The target is a nonstructural protein from Microviridae sp.

Target sequence: MLVFTVRDAKAEAYMSPFYMKTRGEALRAFMDTVGNPDHLFSKHPEDYSLYALGAFDDSNGTFSLLQEPEFMGSAVDLVKPTA

Starting nanobody, numbered sequentially along the chain: QVQLVESGGGLVQAGGSLRLSCTASGRTSSIKNMAWFRQAPGKEREFLATVFFIDDDTYYMDSVKGRFTISRDKGKNTVYLQMDSLKPEDTAVYYCTAYTGTRPSDAYWGQGTQVTVSS

Predicted structure:
């Protein structure tokens, strides 16, 4: 399992992490959320970005974290630019 | 800093194929992922596909999945977009992007290359 999060640039914080099997699945899930007009991400897409954090091995319960979060894309670039 | 140079655009008949190239130069070791976007006249910019450099995983928008293939040549610092089964609605300026940091503002964009698909 790979581990992902969304960073809120206005809050200067990372949201609760989530798990996907692949980077592509995480990107799809992020883009679906940004495309939902009821979601906070759609209101300020320039503030939200997807990051990969590492992996979680569900066979032994261990994390293997990247040295730093890997930027995967911003909501504003991936779905609809606000400018 | 990174410079991106796109090539391979042109005029093609519907059903045909083109291969776009994007060659990165400068501090290319800092690149984390590269992506392709396009913008048709009077339309919003559209994300198409990305490749992640850490594991070479890819993602495609449903509109191009199965027709377009993103690939990478590590030795040449080049990313390709193979476009098959082209349709007139694929007519657009195609842009390559590269992300080098941990922030959206660390993005680089190429100048764009025109693709025109005639019926």
């Amino acid at each position: 399992m790979l581990v992902f999060t969304v960073r809120d640039a206005k809050a200067e914080a990372y949201m609760s992490p989530f798990y996907m099997k692949t980077r592509g699945e995480a990107l799809r899930a992020f883009m679906d959320t940004v495309g939902n007009p009821d979601h906070l991400f759609s209101k300020h897409p320039e503030d939200y970005s997807l990051y990969a954090l590492g992996a979680f091995d569900d066979s032994n319960g261990t994390f293997s974290l990247l040295q730093e979060p890997e930027f995967m894309g911003s909501a504003v670039d991936l779905v609809k630019p606000t400018a | 800093q990174v410079q991106l140079v796109e090539s391979g655009g042109g005029l093609v008949q519907a059903g045909g194929s083109l291969r776009l190239s994007c060659t990165a130069s400068g501090r290319t070791s800092s690149i984390k992922n590269m992506a392709w976007f396009r913008q048709a006249p009077g339309k919003e910019r559209e994300f198409l596909a990305t490749v992640f450099f850490i594991d070479d995983d890819t993602y495609y928008m449903d509109s191009v999945k199965g027709r377009f293939t993103i690939s990478r040549d590590k030795g040449k610092n080049t990313v390709y977009l193979q476009m098959d089964s082209l349709k007139p609605e694929d007519t657009a300026v195609y842009y390559c992007t590269a992300y080098t940091g941990t922030r959206p503002s660390d993005a680089y964009w190429g100048q764009g290359t025109q693709v025109t698909v005639s019926s």

All structures and binding effects here are predictions from computer-generated interfaces, not measurements.

## Mutant 1: D55L/P104W

What happens with greasier side chains in both CDR2 and CDR3? The nanobody's Asp55, in CDR2, forms a salt bridge with target Arg23, while Pro104, in CDR3, rests against target Phe71.

Result: Predicted binding is sharply reduced, and the starting nanobody remains the working design. The complex is too uncertain to read new contacts from. Leucine cannot form the salt bridge and tryptophan is far bulkier than proline, so either could be responsible.

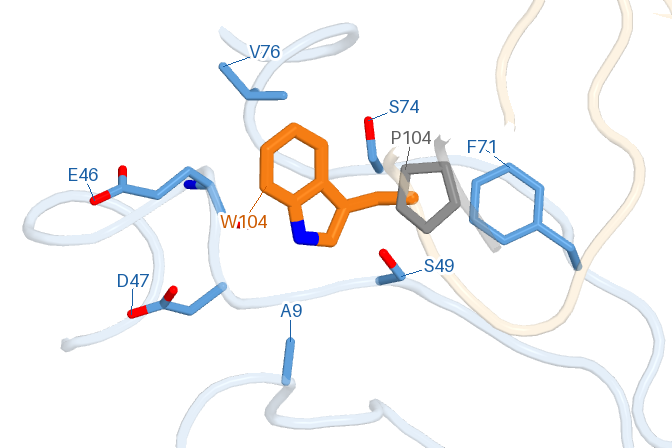
P104W near target Ser49, Phe71 and Ser74, with the old side chain gray, the new one orange and target residues blue. Each close-up shows one of several predicted models, with close polar atoms joined by dashes; the text follows the consensus of the predictions, so the two can differ.

## Mutant 2: D57S

How does serine compare with aspartate at CDR2 position 57? Asp57 hydrogen-bonds to the backbone of Arg23 and Gly24 in a target helix.

Result: Predicted binding is essentially unchanged, and the mutation is not kept. Ser57 only grazes Arg23, while the nanobody's Met61 picks up contact with target Lys80. Those hydrogen bonds seem dispensable in this setting.

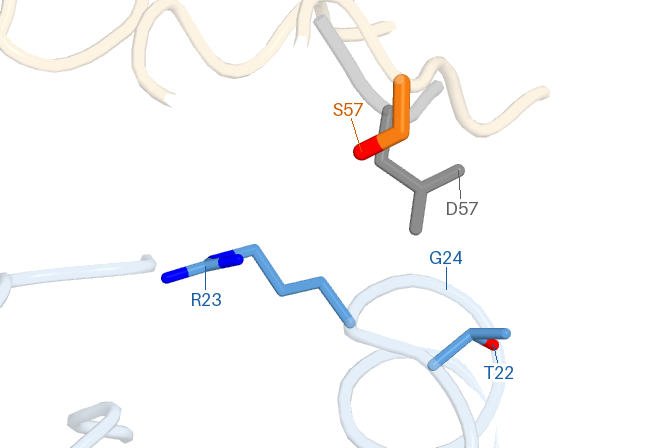
D57S beside target Thr22, Arg23 and Gly24.

## Mutant 3: D55Y/Y59Q

What if CDR2 gains a tyrosine at one position and loses one at another? Asp55 pairs with target Arg23, and Tyr59 lies along the same helix, touching Gly24, Leu27, Arg28 and Met31.

Result: Predicted affinity decreases, so the working design stands. No reliable binding arrangement emerges. The mutant gives up both a charge pair and a broad ring contact, and their costs cannot be separated.

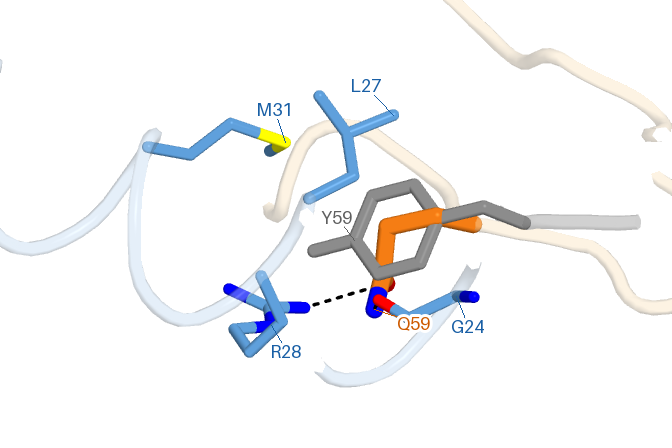
Y59Q with target Gly24, Leu27, Arg28 and Met31.

## Mutant 4: D57M/Y59L

How does the target helix respond to a purely hydrophobic pair in CDR2? Asp57 bonds to the backbone of Arg23 and Gly24, and Tyr59 covers the stretch from Gly24 to Met31.

Result: Predicted affinity falls steeply, the model cannot place the nanobody with confidence, and both mutations are dropped. Nonpolar side chains may be a poor match for a helix bearing Arg23 and Arg28, though neither mutation is tested alone here.

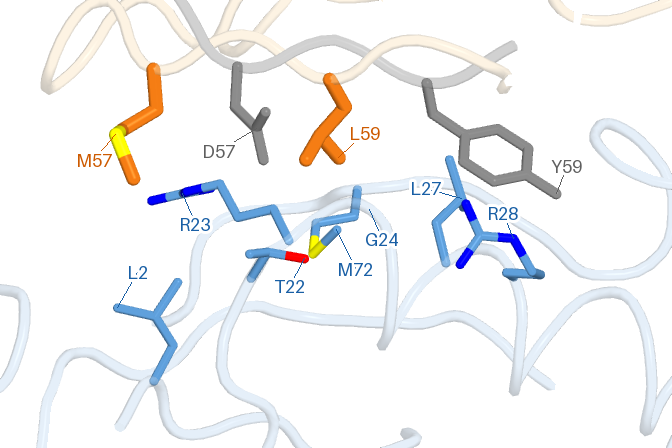
D57M/Y59L near target Arg23, Gly24, Leu27 and Arg28.

## Mutant 5: P104Y

What does an aromatic ring do in place of Pro104? This CDR3 proline touches Phe71 on a target strand.

Result: There is little change in predicted binding, and proline stays. Tyr104 finds no consistent partner. Elsewhere, the nanobody's Glu44 gains hydrogen bonds to target Thr82, and its Phe47 loses contact with target Leu27. The proline's contact appears not to be essential.

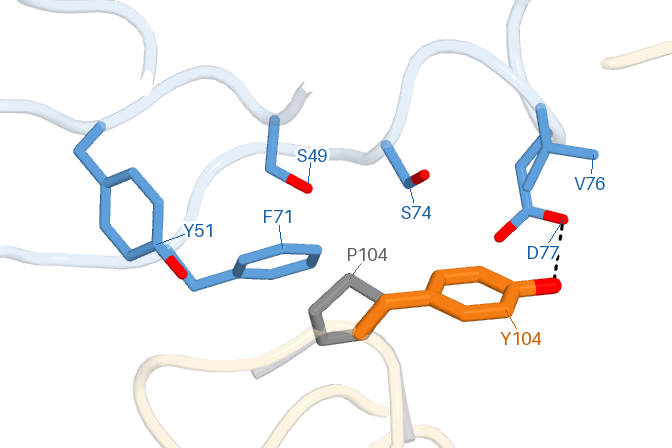
P104Y near target Tyr51, Phe71 and Ser74.

## Mutant 6: D55T

Can a small, neutral, polar residue stand in for Asp55? The aspartate lies against target Arg23 and pairs with its charge.

Result: Predicted binding is greatly reduced, with no dependable model of the complex, and Asp55 stays. This single mutation suggests that the negative charge matters, since threonine can hydrogen-bond but cannot form a salt bridge. The same loss may have contributed in mutants 1 and 3.

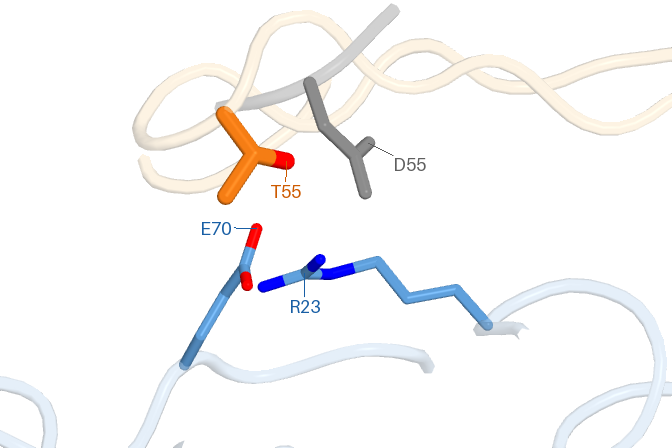
D55T with target Arg23 and Glu70.

## Mutant 7: Y99E

What does an acid do at CDR3 position 99? Tyr99 sets its ring against target Phe71 and hydrogen-bonds to target Asp77.

Result: Predicted affinity drops heavily, and the mutation is discarded. The new contacts cannot be modelled reliably. Plausibly, glutamate both removes the ring contact and brings a negative charge too near Asp77.

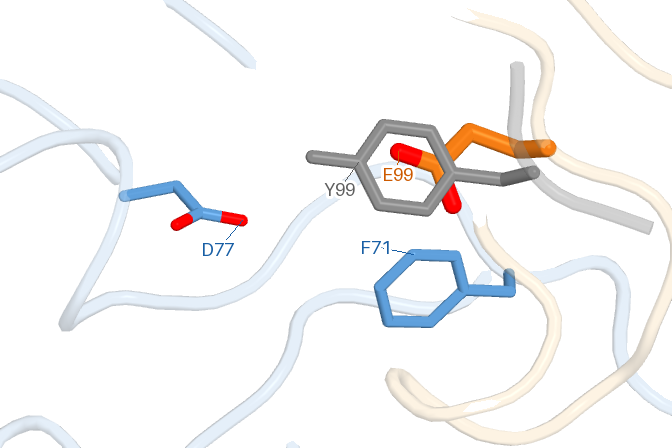
Y99E with target Phe71 and Asp77.

## Mutant 8: Y99R

And a positive charge at the same position? Arginine replaces the tyrosine that links target Phe71 and Asp77.

Result: Predicted binding is again much reduced and the complex uncertain, so Tyr99 stays. Arginine could in principle pair with Asp77, so charge matching alone seems insufficient. Losing the aromatic ring is what both substitutions have in common.

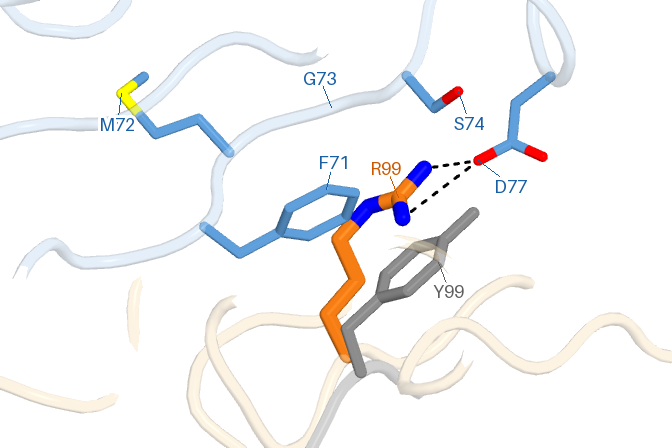
Y99R near target Phe71, Ser74 and Asp77.

## Mutant 9: Y99H

How does a smaller ring fare here? Histidine takes over from Tyr99, with its Phe71 contact and its hydrogen bond to Asp77 on the target.

Result: Predicted binding is improved, and Y99H enters the working design. His99 still sits against Phe71 but makes no hydrogen bond to Asp77. Across these variants, the ring seems to matter more than that bond. The contacts do not explain why histidine beats tyrosine.

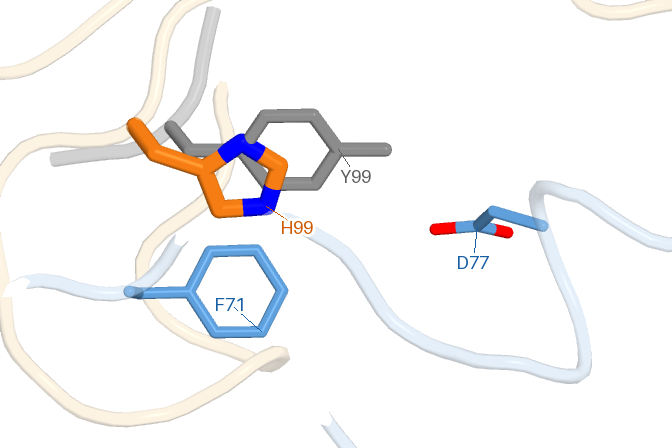
Y99H with target Phe71 and Asp77.

## Mutant 10: T102S

What is the methyl group of Thr102 worth? This CDR3 residue hydrogen-bonds through its backbone to target Tyr51 and touches Glu68 in a target loop.

Result: Predicted binding holds about level, and the mutation is not adopted. Ser102 keeps the backbone bond but loses Glu68, while the nanobody's Phe47 gains contact with target Met31. The shifts may roughly cancel.

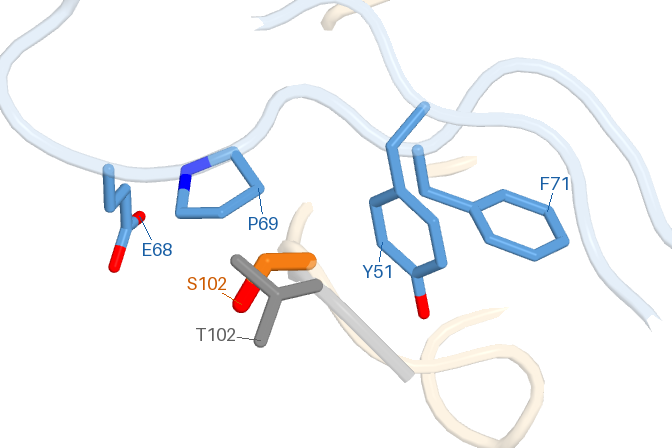
T102S with target Tyr51, Glu68 and Phe71.

## Mutant 11: I54R

What happens when a long, positive side chain replaces Ile54? This CDR2 isoleucine leans on target Arg23.

Result: Predicted affinity increases, and I54R joins Y99H in the working design. Arg54 reaches target Leu66 and forms a salt bridge with Glu70, which apparently outweighs sitting near the like charge of Arg23.

Other nanobody residues adjust too. Lys32 pairs with target Glu68, Asp55 loses its close packing with Arg23, and Asp57 trades its backbone hydrogen bonds for a salt bridge to Arg23.

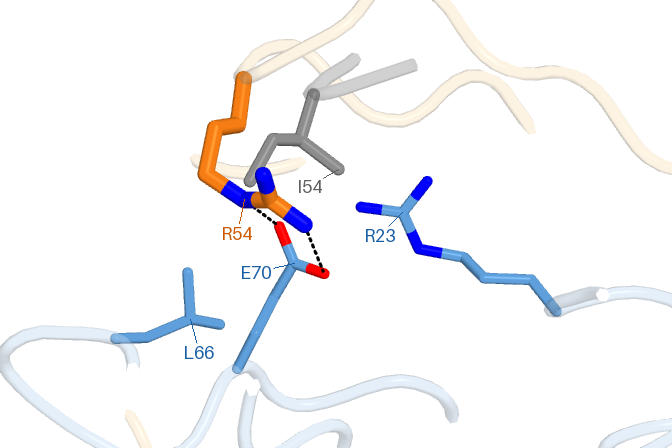
I54R with target Arg23, Leu66 and Glu70.

## Mutant 12: D57S

How does serine at position 57 fare with Arg54 nearby? In the working design, Asp57 now forms a salt bridge with target Arg23.

Result: This time predicted binding is reduced, and Asp57 stays. Ser57 hydrogen-bonds to the backbone of Arg23 and Gly24, but the charge pair is gone. So are the salt bridges from the nanobody's Lys32 and Asp62 to target Glu68 and Arg28. The acid may matter more now that Arg54 adds positive charge beside Arg23.

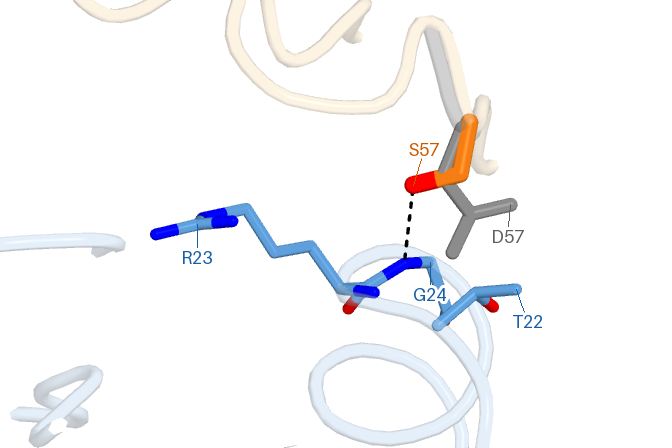
D57S near target Thr22, Arg23 and Gly24, with the old binder overlaid on the new pose.

## Mutant 13: T102S/R103K

What do two conservative swaps in CDR3 add up to? Thr102 contacts target Glu68 and bonds through its backbone to Tyr51, which the nanobody's Arg103 only brushes.

Result: Predicted affinity decreases, and neither mutation is kept. Ser102 retains the backbone bond and loses Glu68, while Lys103 makes only glancing contact with Tyr51 and Phe71. This pair alone cannot show which swap is responsible.

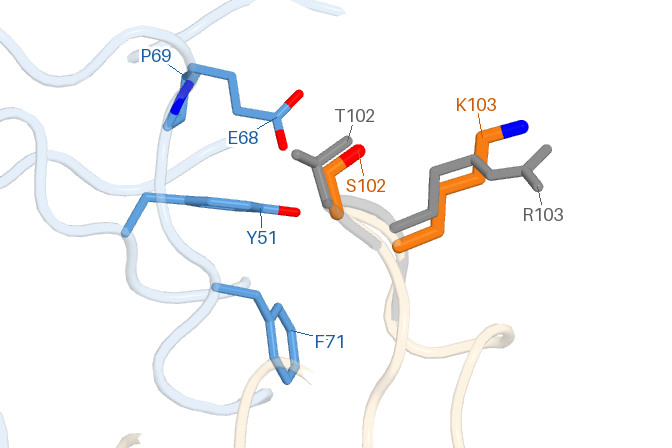
T102S/R103K near target Tyr51, Glu68 and Phe71.

## Mutant 14: T102S

What does T102S do by itself in the current working design? Thr102 still touches target Glu68 and hydrogen-bonds to Tyr51.

Result: Predicted binding is reduced, so threonine stays. The backbone bond survives, the Glu68 contact goes, and the nanobody's Pro104 gains contact with target Ser74. Serine could therefore account for the decline in mutant 13. It also lost Glu68 in mutant 10 at no clear cost, so its effect seems to depend on the surrounding design.

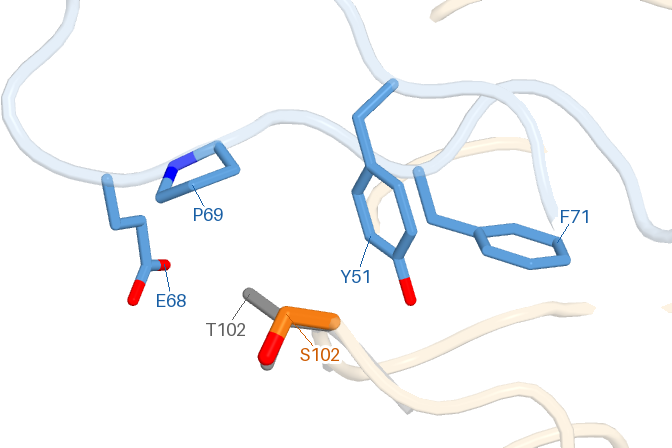
T102S beside target Tyr51, Glu68 and Pro69.

## Mutant 15: Y59E/T102S

What if that serine comes with an acid in CDR2? Tyr59 currently touches target Gly24, Leu27 and Met31, and Thr102 contacts Tyr51 and Glu68.

Result: Predicted binding is improved, and both mutations enter the working design. Glu59 keeps the tyrosine's helix contacts and adds a salt bridge to Arg28, while Ser102 holds the bond to Tyr51. The nanobody's Lys32 and Asp57 lose their salt bridges to target Glu68 and Arg23.

Since T102S alone was unfavorable in this background, Y59E probably drives the gain. Its carbon chain can lie along the helix while its charged tip meets Arg28.

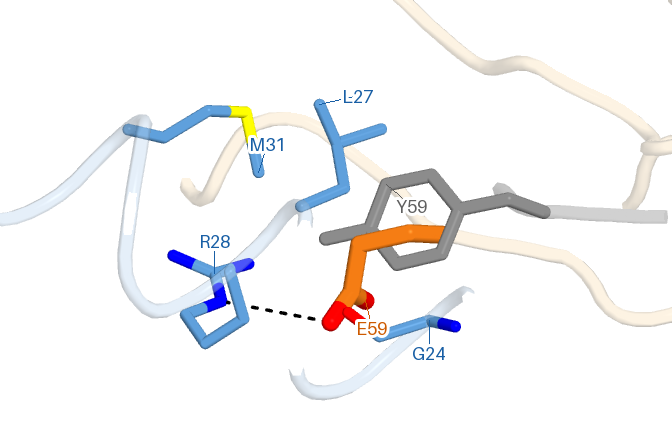
Y59E with target Gly24, Leu27, Arg28 and Met31.

## Mutant 16: D57S/H99Y

How does serine at 57 combine with the original tyrosine at 99? Asp57 now hydrogen-bonds to target Thr22 and the backbone of Arg23 and Gly24, and His99 meets Phe71.

Result: Predicted affinity goes down, leaving the working design as it is. Ser57 keeps only the Gly24 bond, and Tyr99 touches Phe71 without regaining the bond to Asp77. The nanobody's Asp55 also loses its salt bridge to Arg23. Earlier single mutants suggest that either change could contribute.

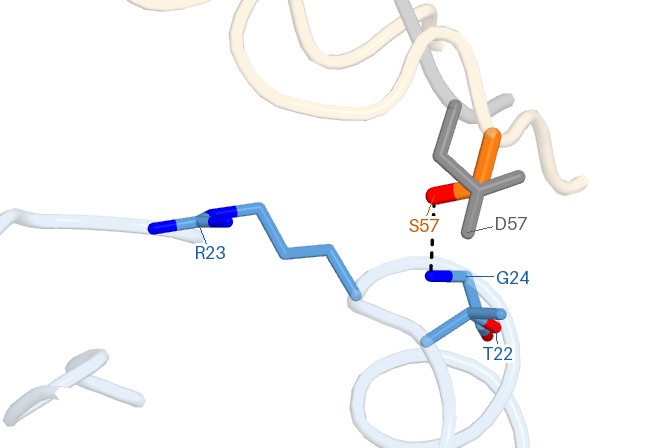
D57S with target Thr22, Arg23 and Gly24.

## Mutant 17: R54Y/D55N

What happens when two neighboring CDR2 charges become neutral? Arg54 touches target Arg23 and Leu66 and pairs with Glu70, while Asp55 pairs with Arg23.

Result: Predicted binding is severely reduced, and both mutations are rejected. Tyr54 contacts only Arg23, and Asn55 scarcely reaches it. Losing both salt bridges is the likely cause, although their shares cannot be separated.

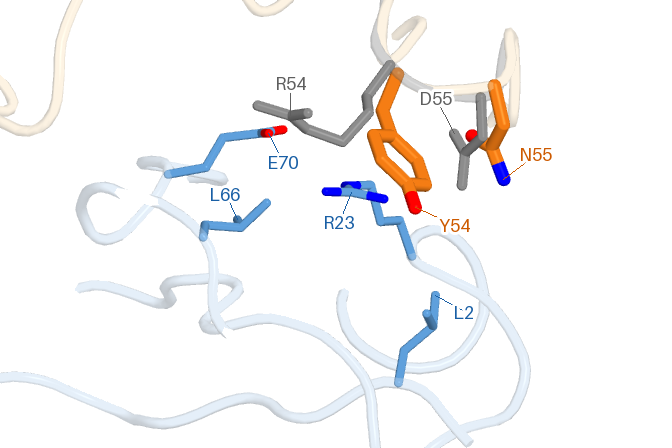
R54Y/D55N near target Arg23, Leu66 and Glu70.

## Mutant 18: E59L

How does leucine compare with glutamate at position 59? Glu59 runs along target Gly24, Leu27 and Met31 and forms a salt bridge with Arg28.

Result: Predicted affinity decreases, and Glu59 stays. Leu59 touches only Arg23 and Leu27, and the nanobody's Phe47 and Phe52 lose contact with target Met31 and Leu27, respectively. Lys32 and Asp57 regain their salt bridges, but this apparently does not make up for losing Arg28 and part of the helix surface.

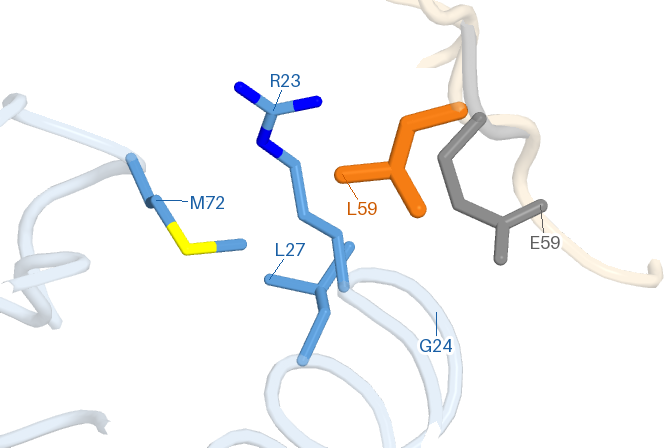
E59L near target Arg23, Gly24 and Leu27, with the old binder overlaid on the new pose.

## What this target wants

The best design is mutant 15, carrying I54R/Y59E/Y99H/T102S. Its predicted binding is greatly improved over the start, and its interface is modelled with confidence.

Final sequence: QVQLVESGGGLVQAGGSLRLSCTASGRTSSIKNMAWFRQAPGKEREFLATVFFRDDDTEYMDSVKGRFTISRDKGKNTVYLQMDSLKPEDTAVYYCTAHTGSRPSDAYWGQGTQVTVSS

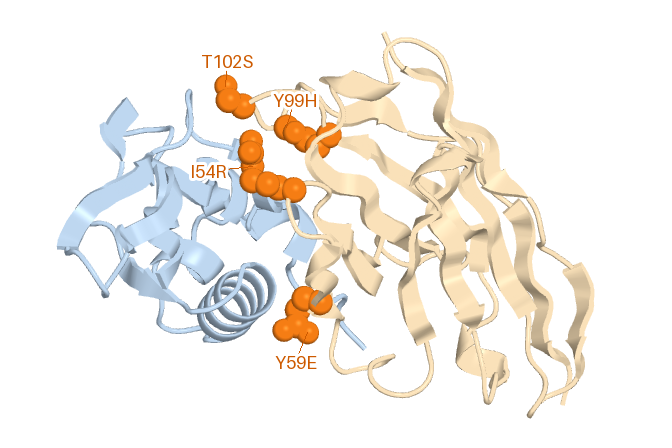
The whole final complex, with the target pale blue, the binder pale orange and the side chains that differ from the start as orange spheres.

The predictions favor a CDR2 whose charges complement the target: aspartate at 55 for Arg23, glutamate at 59 for Arg28, and arginine at 54 to reach Glu70. Aspartate at 57, by the target's Thr22 to Gly24, is also preferred in the designs containing Arg54.

In CDR3, they favor a ring at 99 against target Phe71, with histidine the best residue tried. Position 102 bonds to Tyr51 through its backbone, and serine shows no benefit of its own there. Position 104 tolerates tyrosine without gain.

Other nanobody contacts persist but were never tested by mutation: Asn33 with the backbone of target Phe71, Phe37 and Arg45 with Asp77, Phe47 with Met31 and Leu78, Phe52 with Arg23 and Met72, and Asp62 with Arg28.

The predictions argue against neutralizing Asp55, placing leucine at 59, or replacing the ring at 99 with glutamate or arginine. They also favor rechecking small swaps as a design changes, since D57S and T102S were each neutral in one background and costly in another.